Scientist: The target is a response regulatory domain-containing protein from Paenibacillus, with this sequence: MKAILIDDELLALSYLEFQLLKMDHSILEIISKLTNPYDAIELVKHTKVDIAFIDIELPEINGIELAERLLEYNPDLKVVFITANQEYAVESFDLNAIDYIVKPIRFERLSKTMHRISEVIPSM

The starting minibinder is: SEEETEEERRLTRLAKRLLRNYYEEREEHAGDPDEEELFKKFLRDAIRIARNVGAKRLVRFLEEILAQ

Computed backbone of the complex, before any changes:
Amino acid sequence: MKAILIDDELLALSYLEFQLLKMDHSILEIISKLTNPYDAIELVKHTKVDIAFIDIELPEINGIELAERLLEYNPDLKVVFITANQEYAVESFDLNAIDYIVKPIRFERLSKTMHRISEVIPSM
Amino acid sequence: SEEETEEERRLTRLAKRLLRNYYEEREEHAGDPDEEELFKKFLRDAIRIARNVGAKRLVRFLEEILAQ
């Protein structure tokens, strides 16, 4: 699956990449790490992206709104939310997100997320 | 200058939180050579980001970890 990571903090993006590759690097191909939500929208318009890991707390537009806009261009996009804030869990459910992870990300919790991701991988 | 910017403070808090998370999990699981190389890549990225912000104390701290 081709993945993008979106968080307004570069260090958080680097750490999330480290965590994902540590868990299983054969499922995900991380094609971009983005701090600007509008760059993510532009990327999805022109590139096939299978999954997005989105921090909800972004400047200017929150990650829920970002996910809604990405889904307008790619309705099959899979979404995982990773955030310090629990208040958006209902909105995540309404978007059919694969997972909603509250920071800090624990090994056991991320393992469950990776299992859910593996269940949506097409065999083809 | 000796004056710490808000951006530097925010980055330092985040770096400490992420490193604490890493070390706590490392104590729970045996080290893997591939994981060690991935963590070193993270540290190099963190150093570059800290330099771009001008967080000199954080750069020195991260460099000491990388050298271990």

Colleague: Every structure and outcome here comes from computational prediction, not from an assay.

Scientist: The binder's I49, in helix 2, packs against the target's L10 and L11. Does I49L raise, lower or preserve predicted binding?

Colleague: It lowers it. Leucine reaches the same residues, so isoleucine's shape may simply fit better.

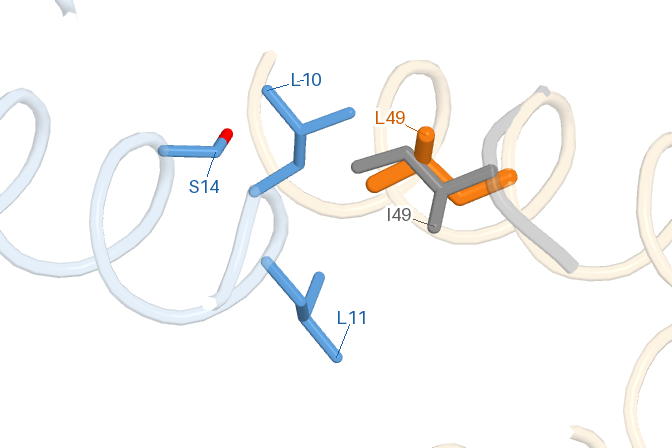
I49L near target L10, L11 and S14, with the old side chain gray, the new one orange and target residues blue. These views use one predicted model apiece and draw its polar contacts as dashes; the text goes by what most predictions agree on, which may be fewer bonds.

Scientist: The binder's D34, in helix 2, has no stable target contact. Does D34R compromise binding?

Colleague: No, it strengthens predicted binding and enters the parent sequence. Arginine's long side chain hydrogen bonds to the target backbone at L21 and K22, probably adding an anchor.

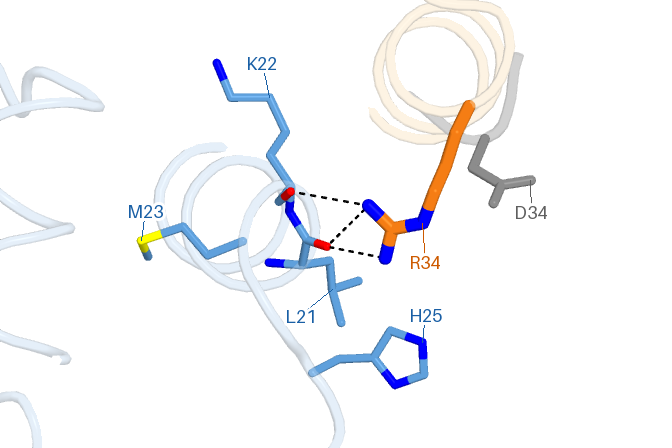
D34R near target L21, K22, M23 and H25.

Scientist: Binder Y22 contacts target Y15 and F18, binder L38 rests on target F18, L21 and K22, and binder K41 pairs with target E17. Does Y22Q+L38F+K41N outperform the parent sequence?

Colleague: No, it is predicted to underperform badly. F38 keeps its neighbors, but Q22 trades target Y15 for a hydrogen bond to K22, and N41 loses the salt bridge. No single substitution can be blamed.

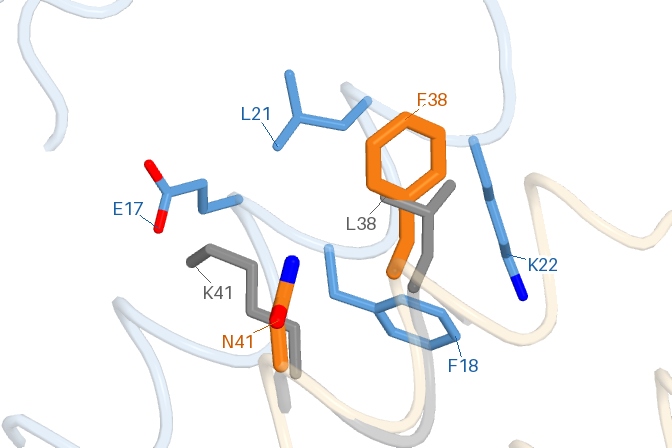
L38F+K41N near target E17, F18, L21 and K22.

Scientist: Back at binder I49, against target L10 and L11, what does I49R do?

Colleague: It sharply lowers predicted binding, and no reliable complex emerges. A charge is probably unwelcome against those leucines.

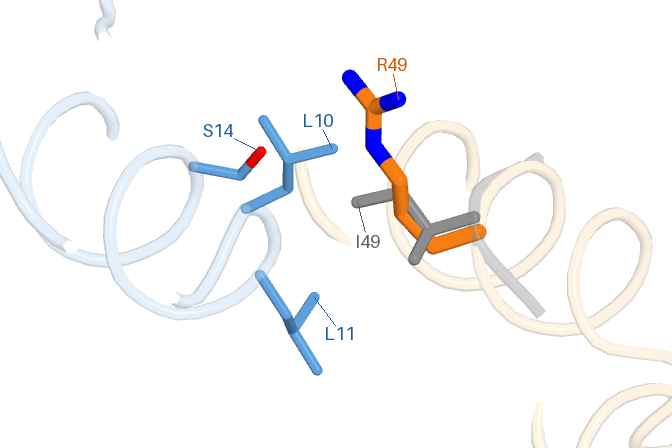
I49R near target L10, L11 and S14.

Scientist: The binder's E35, in helix 2, leans on target K22. Does E35D compromise binding?

Colleague: No, predicted binding is intact, though E35 stays. Aspartate still touches that lysine, suggesting length matters little here.

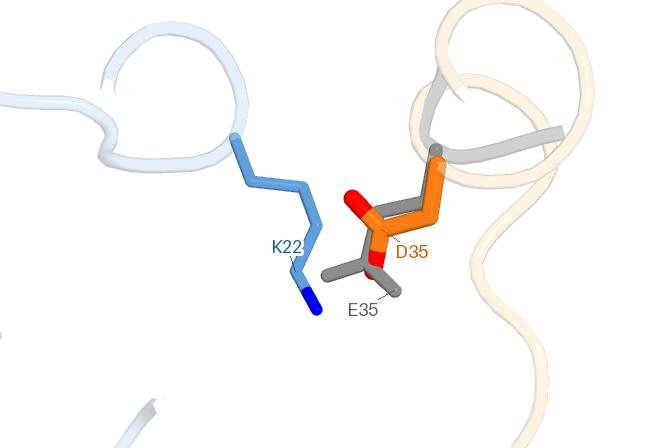
E35D near target K22.

Scientist: The binder's L14, in helix 1, packs against target E9 and L11. Does L14V beat the parent sequence?

Colleague: No, it underperforms in the prediction. Valine touches both residues, but being smaller, it may fill the space less well.

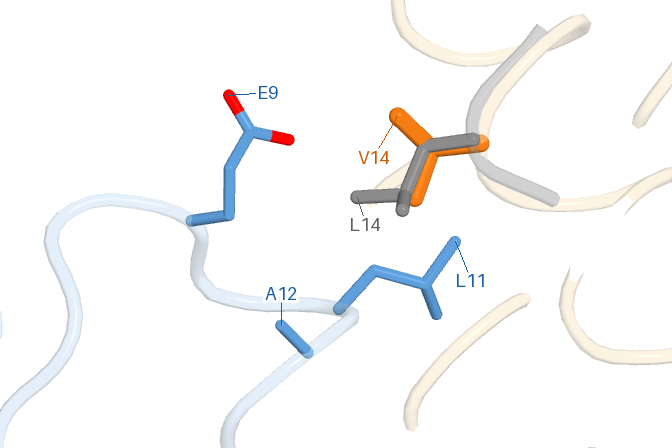
L14V near target E9, L11 and A12.

Scientist: A turn along, binder L18 lies against target L11 and Y15. Which way does L18R move binding?

Colleague: Steeply down, as modelled. Arginine keeps Y15 but loses the target's L11, and binder N21 loses its hydrogen bonds. Charge likely disrupts this hydrophobic patch.

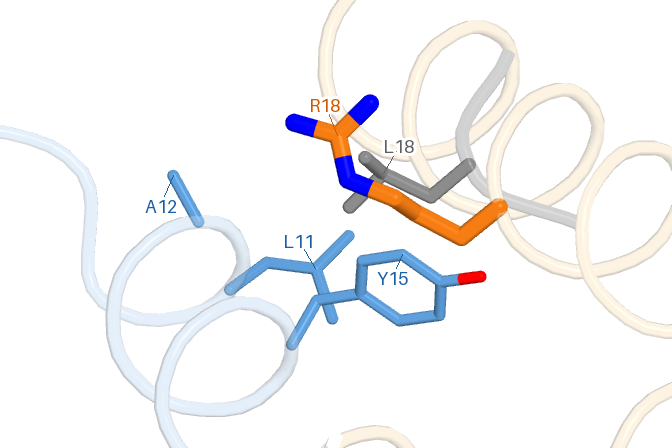
L18R near target L11, A12 and Y15.

Scientist: Binder Y22, in helix 1, packs on target F18 and has a backbone hydrogen bond with Y15. Does Y22I weaken binding?

Colleague: No, predicted binding strengthens, and I22 joins the parent sequence. Isoleucine nestles against both target rings, where a compact hydrophobic group seems to fit better. Binder N21 also gains a hydrogen bond to target R106.

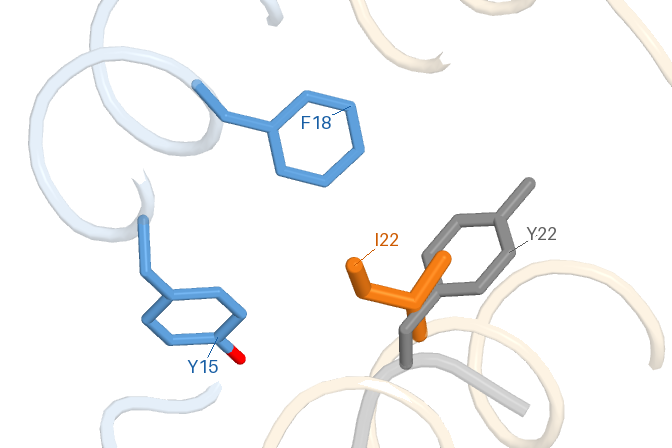
Y22I near target Y15 and F18.

Scientist: The binder's L11, in helix 1, meets the target's own L11. Is L11V an improvement?

Colleague: No, it is predicted to underperform. Valine only grazes the target leucine and is probably too short.

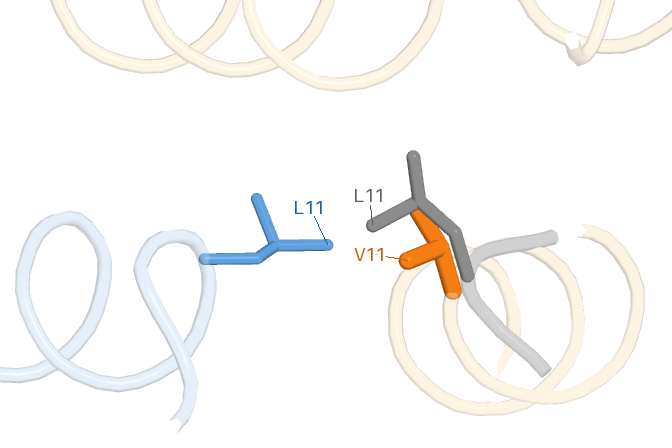
L11V near target L11.

Scientist: Binder F42, in helix 2, sits among target L11, S14, Y15 and F18. Does F42W raise, lower or preserve binding?

Colleague: It lowers predicted binding. Tryptophan keeps those neighbors, but its larger ring may crowd them.

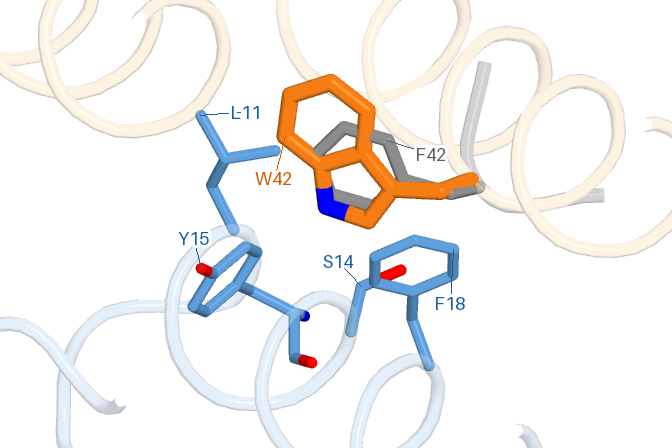
F42W near target L11, S14, Y15 and F18.

Scientist: Binder A46, in the same helix, just brushes target L11. Does A46K compromise binding?

Colleague: Yes, severely in the prediction, which finds no dependable docking arrangement. There is probably no room for a long, charged side chain.

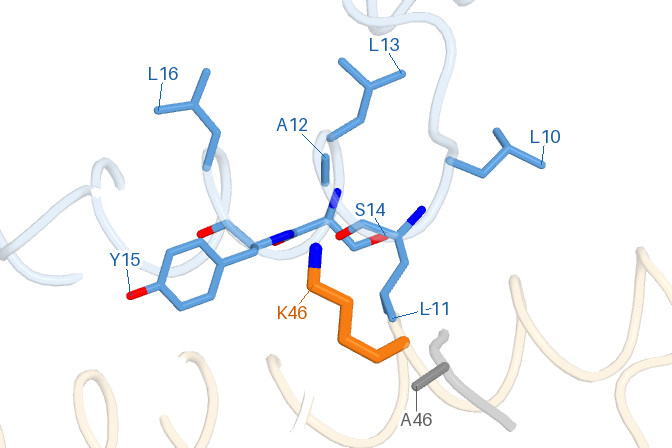
A46K laid onto the earlier design's pose, near target residues L10 through L16.

Scientist: Binder H29, in a loop, lightly touches target F107 and E108. Does H29L outperform the parent sequence?

Colleague: No, predicted performance is on par, so H29 stays. Leucine makes no lasting contact, suggesting this position contributes little.

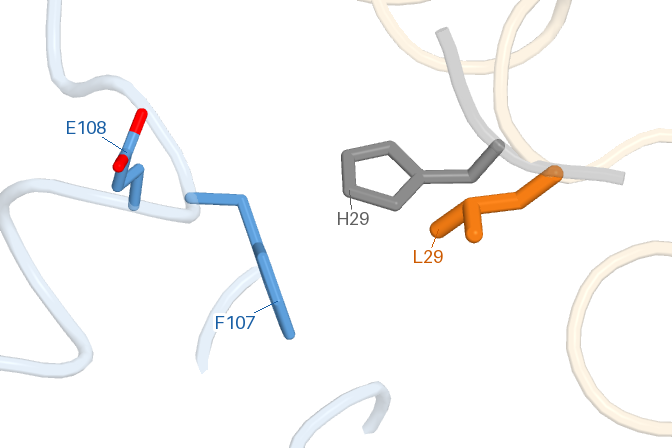
H29L near target F107 and E108.

Scientist: Binder E25, in helix 1, forms salt bridges with target K22 and R106, and hydrogen bonds with Q19 and the F107 backbone. What does E25D do?

Colleague: It preserves predicted binding and isn't adopted. Aspartate gives up target K22 but holds the other partners, which apparently suffice. Binder N21 exchanges its hydrogen bonds for packing on target Y15.

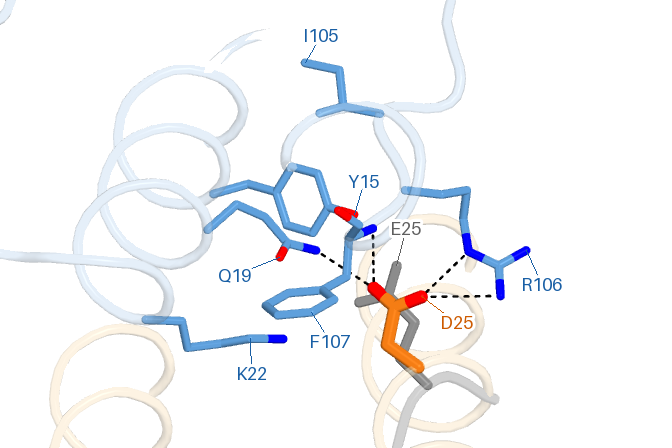
E25D near target Y15, Q19, K22, I105, R106 and F107.

Scientist: Binder L11, F42 and I49 all touch target L11, with F42 also reaching S14, Y15 and F18, and I49 reaching L10. Does L11Y+F42Y+I49M hurt binding?

Colleague: Yes, predicted binding falls drastically, leaving no trustworthy pose. Added bulk and hydroxyl groups may spoil the hydrophobic fit, but the effects can't be separated.

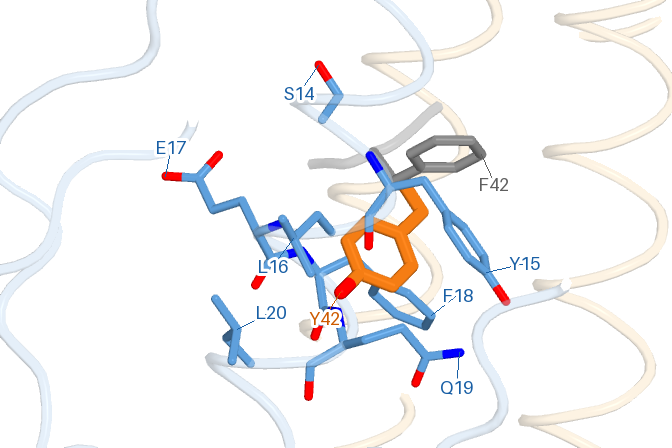
F42Y laid onto the earlier design's pose, near target residues S14 through L20.

Scientist: Binder I22 packs against target Y15 and F18. Does I22Q do better than the parent sequence?

Colleague: No, it underperforms as computed. Glutamine keeps F18 but loses Y15, consistent with those rings preferring a hydrophobic partner.

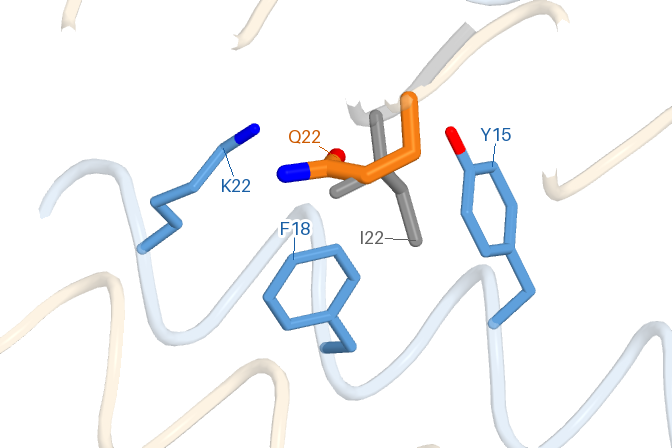
I22Q near target Y15, F18 and K22.

Scientist: Binder R17, in helix 1, and F61, in helix 3, have no consistent target contact, while E25 engages target Q19, K22, R106 and F107. How does R17E+E25D+F61W affect binding?

Colleague: It raises predicted binding, and all three enter the parent sequence. Binder E17 only skims target P104, W61 stays off the interface, and D25 again drops target K22. E25D alone was neutral, which points toward the other substitutions, but the contacts don't explain the gain.

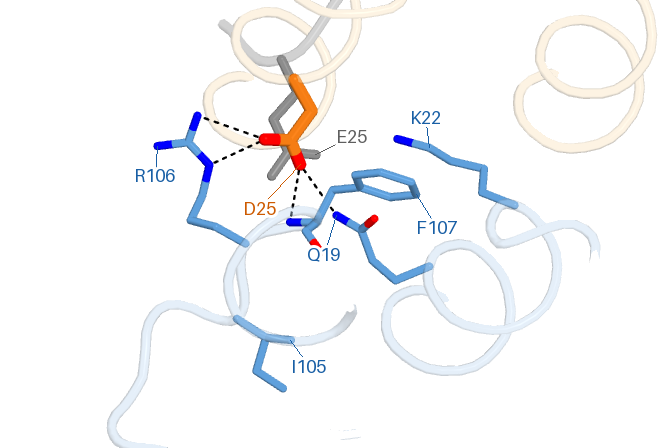
E25D near target Q19, K22, I105, R106 and F107.

Scientist: Binder D25 now contacts target Q19, R106 and F107. Does reverting it with D25E compromise binding?

Colleague: No, predicted binding is intact, and D25 stays. Glutamate forms its salt bridge with target K22 instead of R106, and binder N21 regains its hydrogen bonds. Either acid seems adequate.

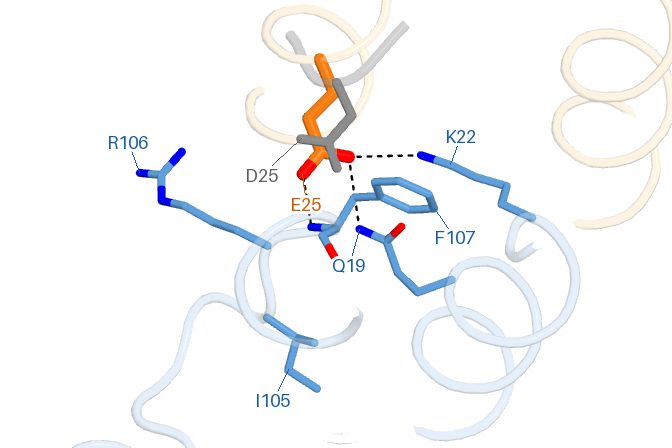
D25E near target Q19, K22, I105, R106 and F107.

Scientist: Binder L11, L18 and I49 surround target L11, with L18 also on Y15 and I49 on L10. Does L11Q+L18I+I49L outperform the parent sequence?

Colleague: No, it is predicted to underperform. I18 and L49 keep their partners, while Q11 leaves the target leucine to hydrogen bond with E9. That lost packing may matter, though I49L was also unfavorable alone.

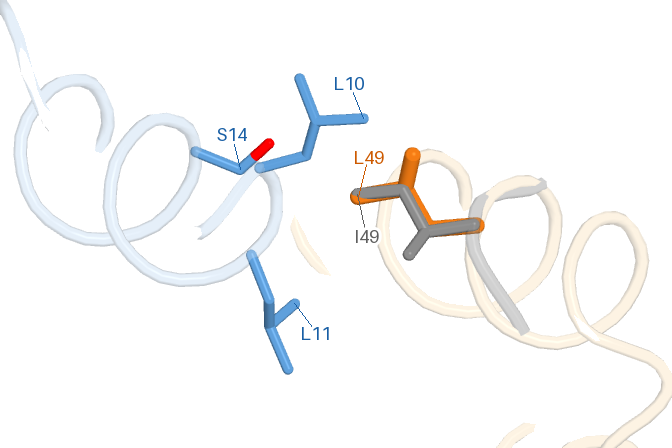
I49L near target L10, L11 and S14.

Scientist: Binder A15, in helix 1, grazes target L11, binder L18 packs on target L11 and Y15, and binder E35 touches target K22. What does A15K+L18Y+E35D do?

Colleague: It greatly lowers predicted binding. K15 presses on target L11, Y18 adds target A12, and D35 keeps K22, but binder L14 loses its packing. Since E35D was neutral earlier, crowding by one or both larger residues is plausible.

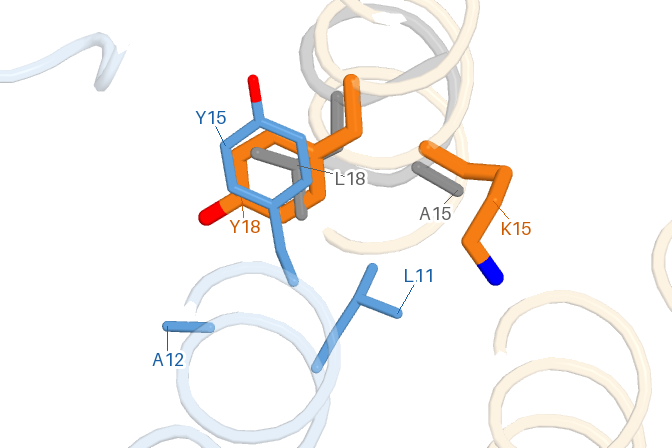
L18Y+A15K near target L11, A12 and Y15.

Scientist: Which design comes out best?

Colleague: The one carrying R17E+Y22I+E25D+D34R+F61W, with a confidently modelled interface and far better predicted binding than the start: SEEETEEERRLTRLAKELLRNIYEDREEHAGDPREEELFKKFLRDAIRIARNVGAKRLVRWLEEILAQ

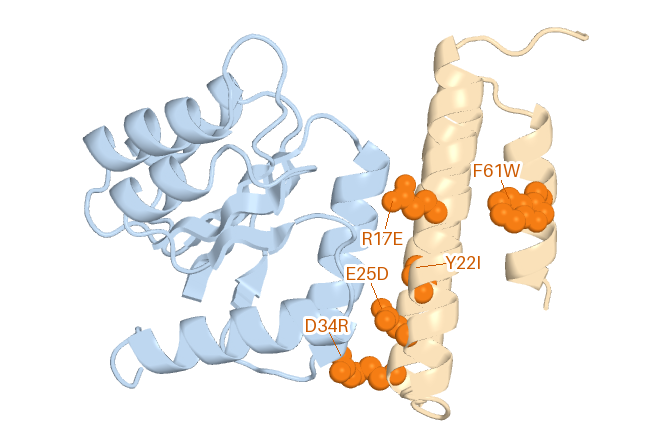
The final complex, with the target pale blue, the binder pale orange and side chains that differ from the start as orange spheres.

Scientist: So what does this target want from a binder?

Colleague: The predictions favor closely fitted hydrophobic side chains over the target's L10, L11, Y15 and F18. On the binder, that means leucine at 11, 14 and 18, isoleucine at 22 and 49, and phenylalanine at 42, with alanine retained at 46. Around that core, they favor arginine at 34 reaching the target backbone, and accept either acid at 25 and 35.

They disfavor charge at binder positions 18, 46 and 49, shorter side chains at 11 and 14, glutamine at 22, and a larger ring at 42.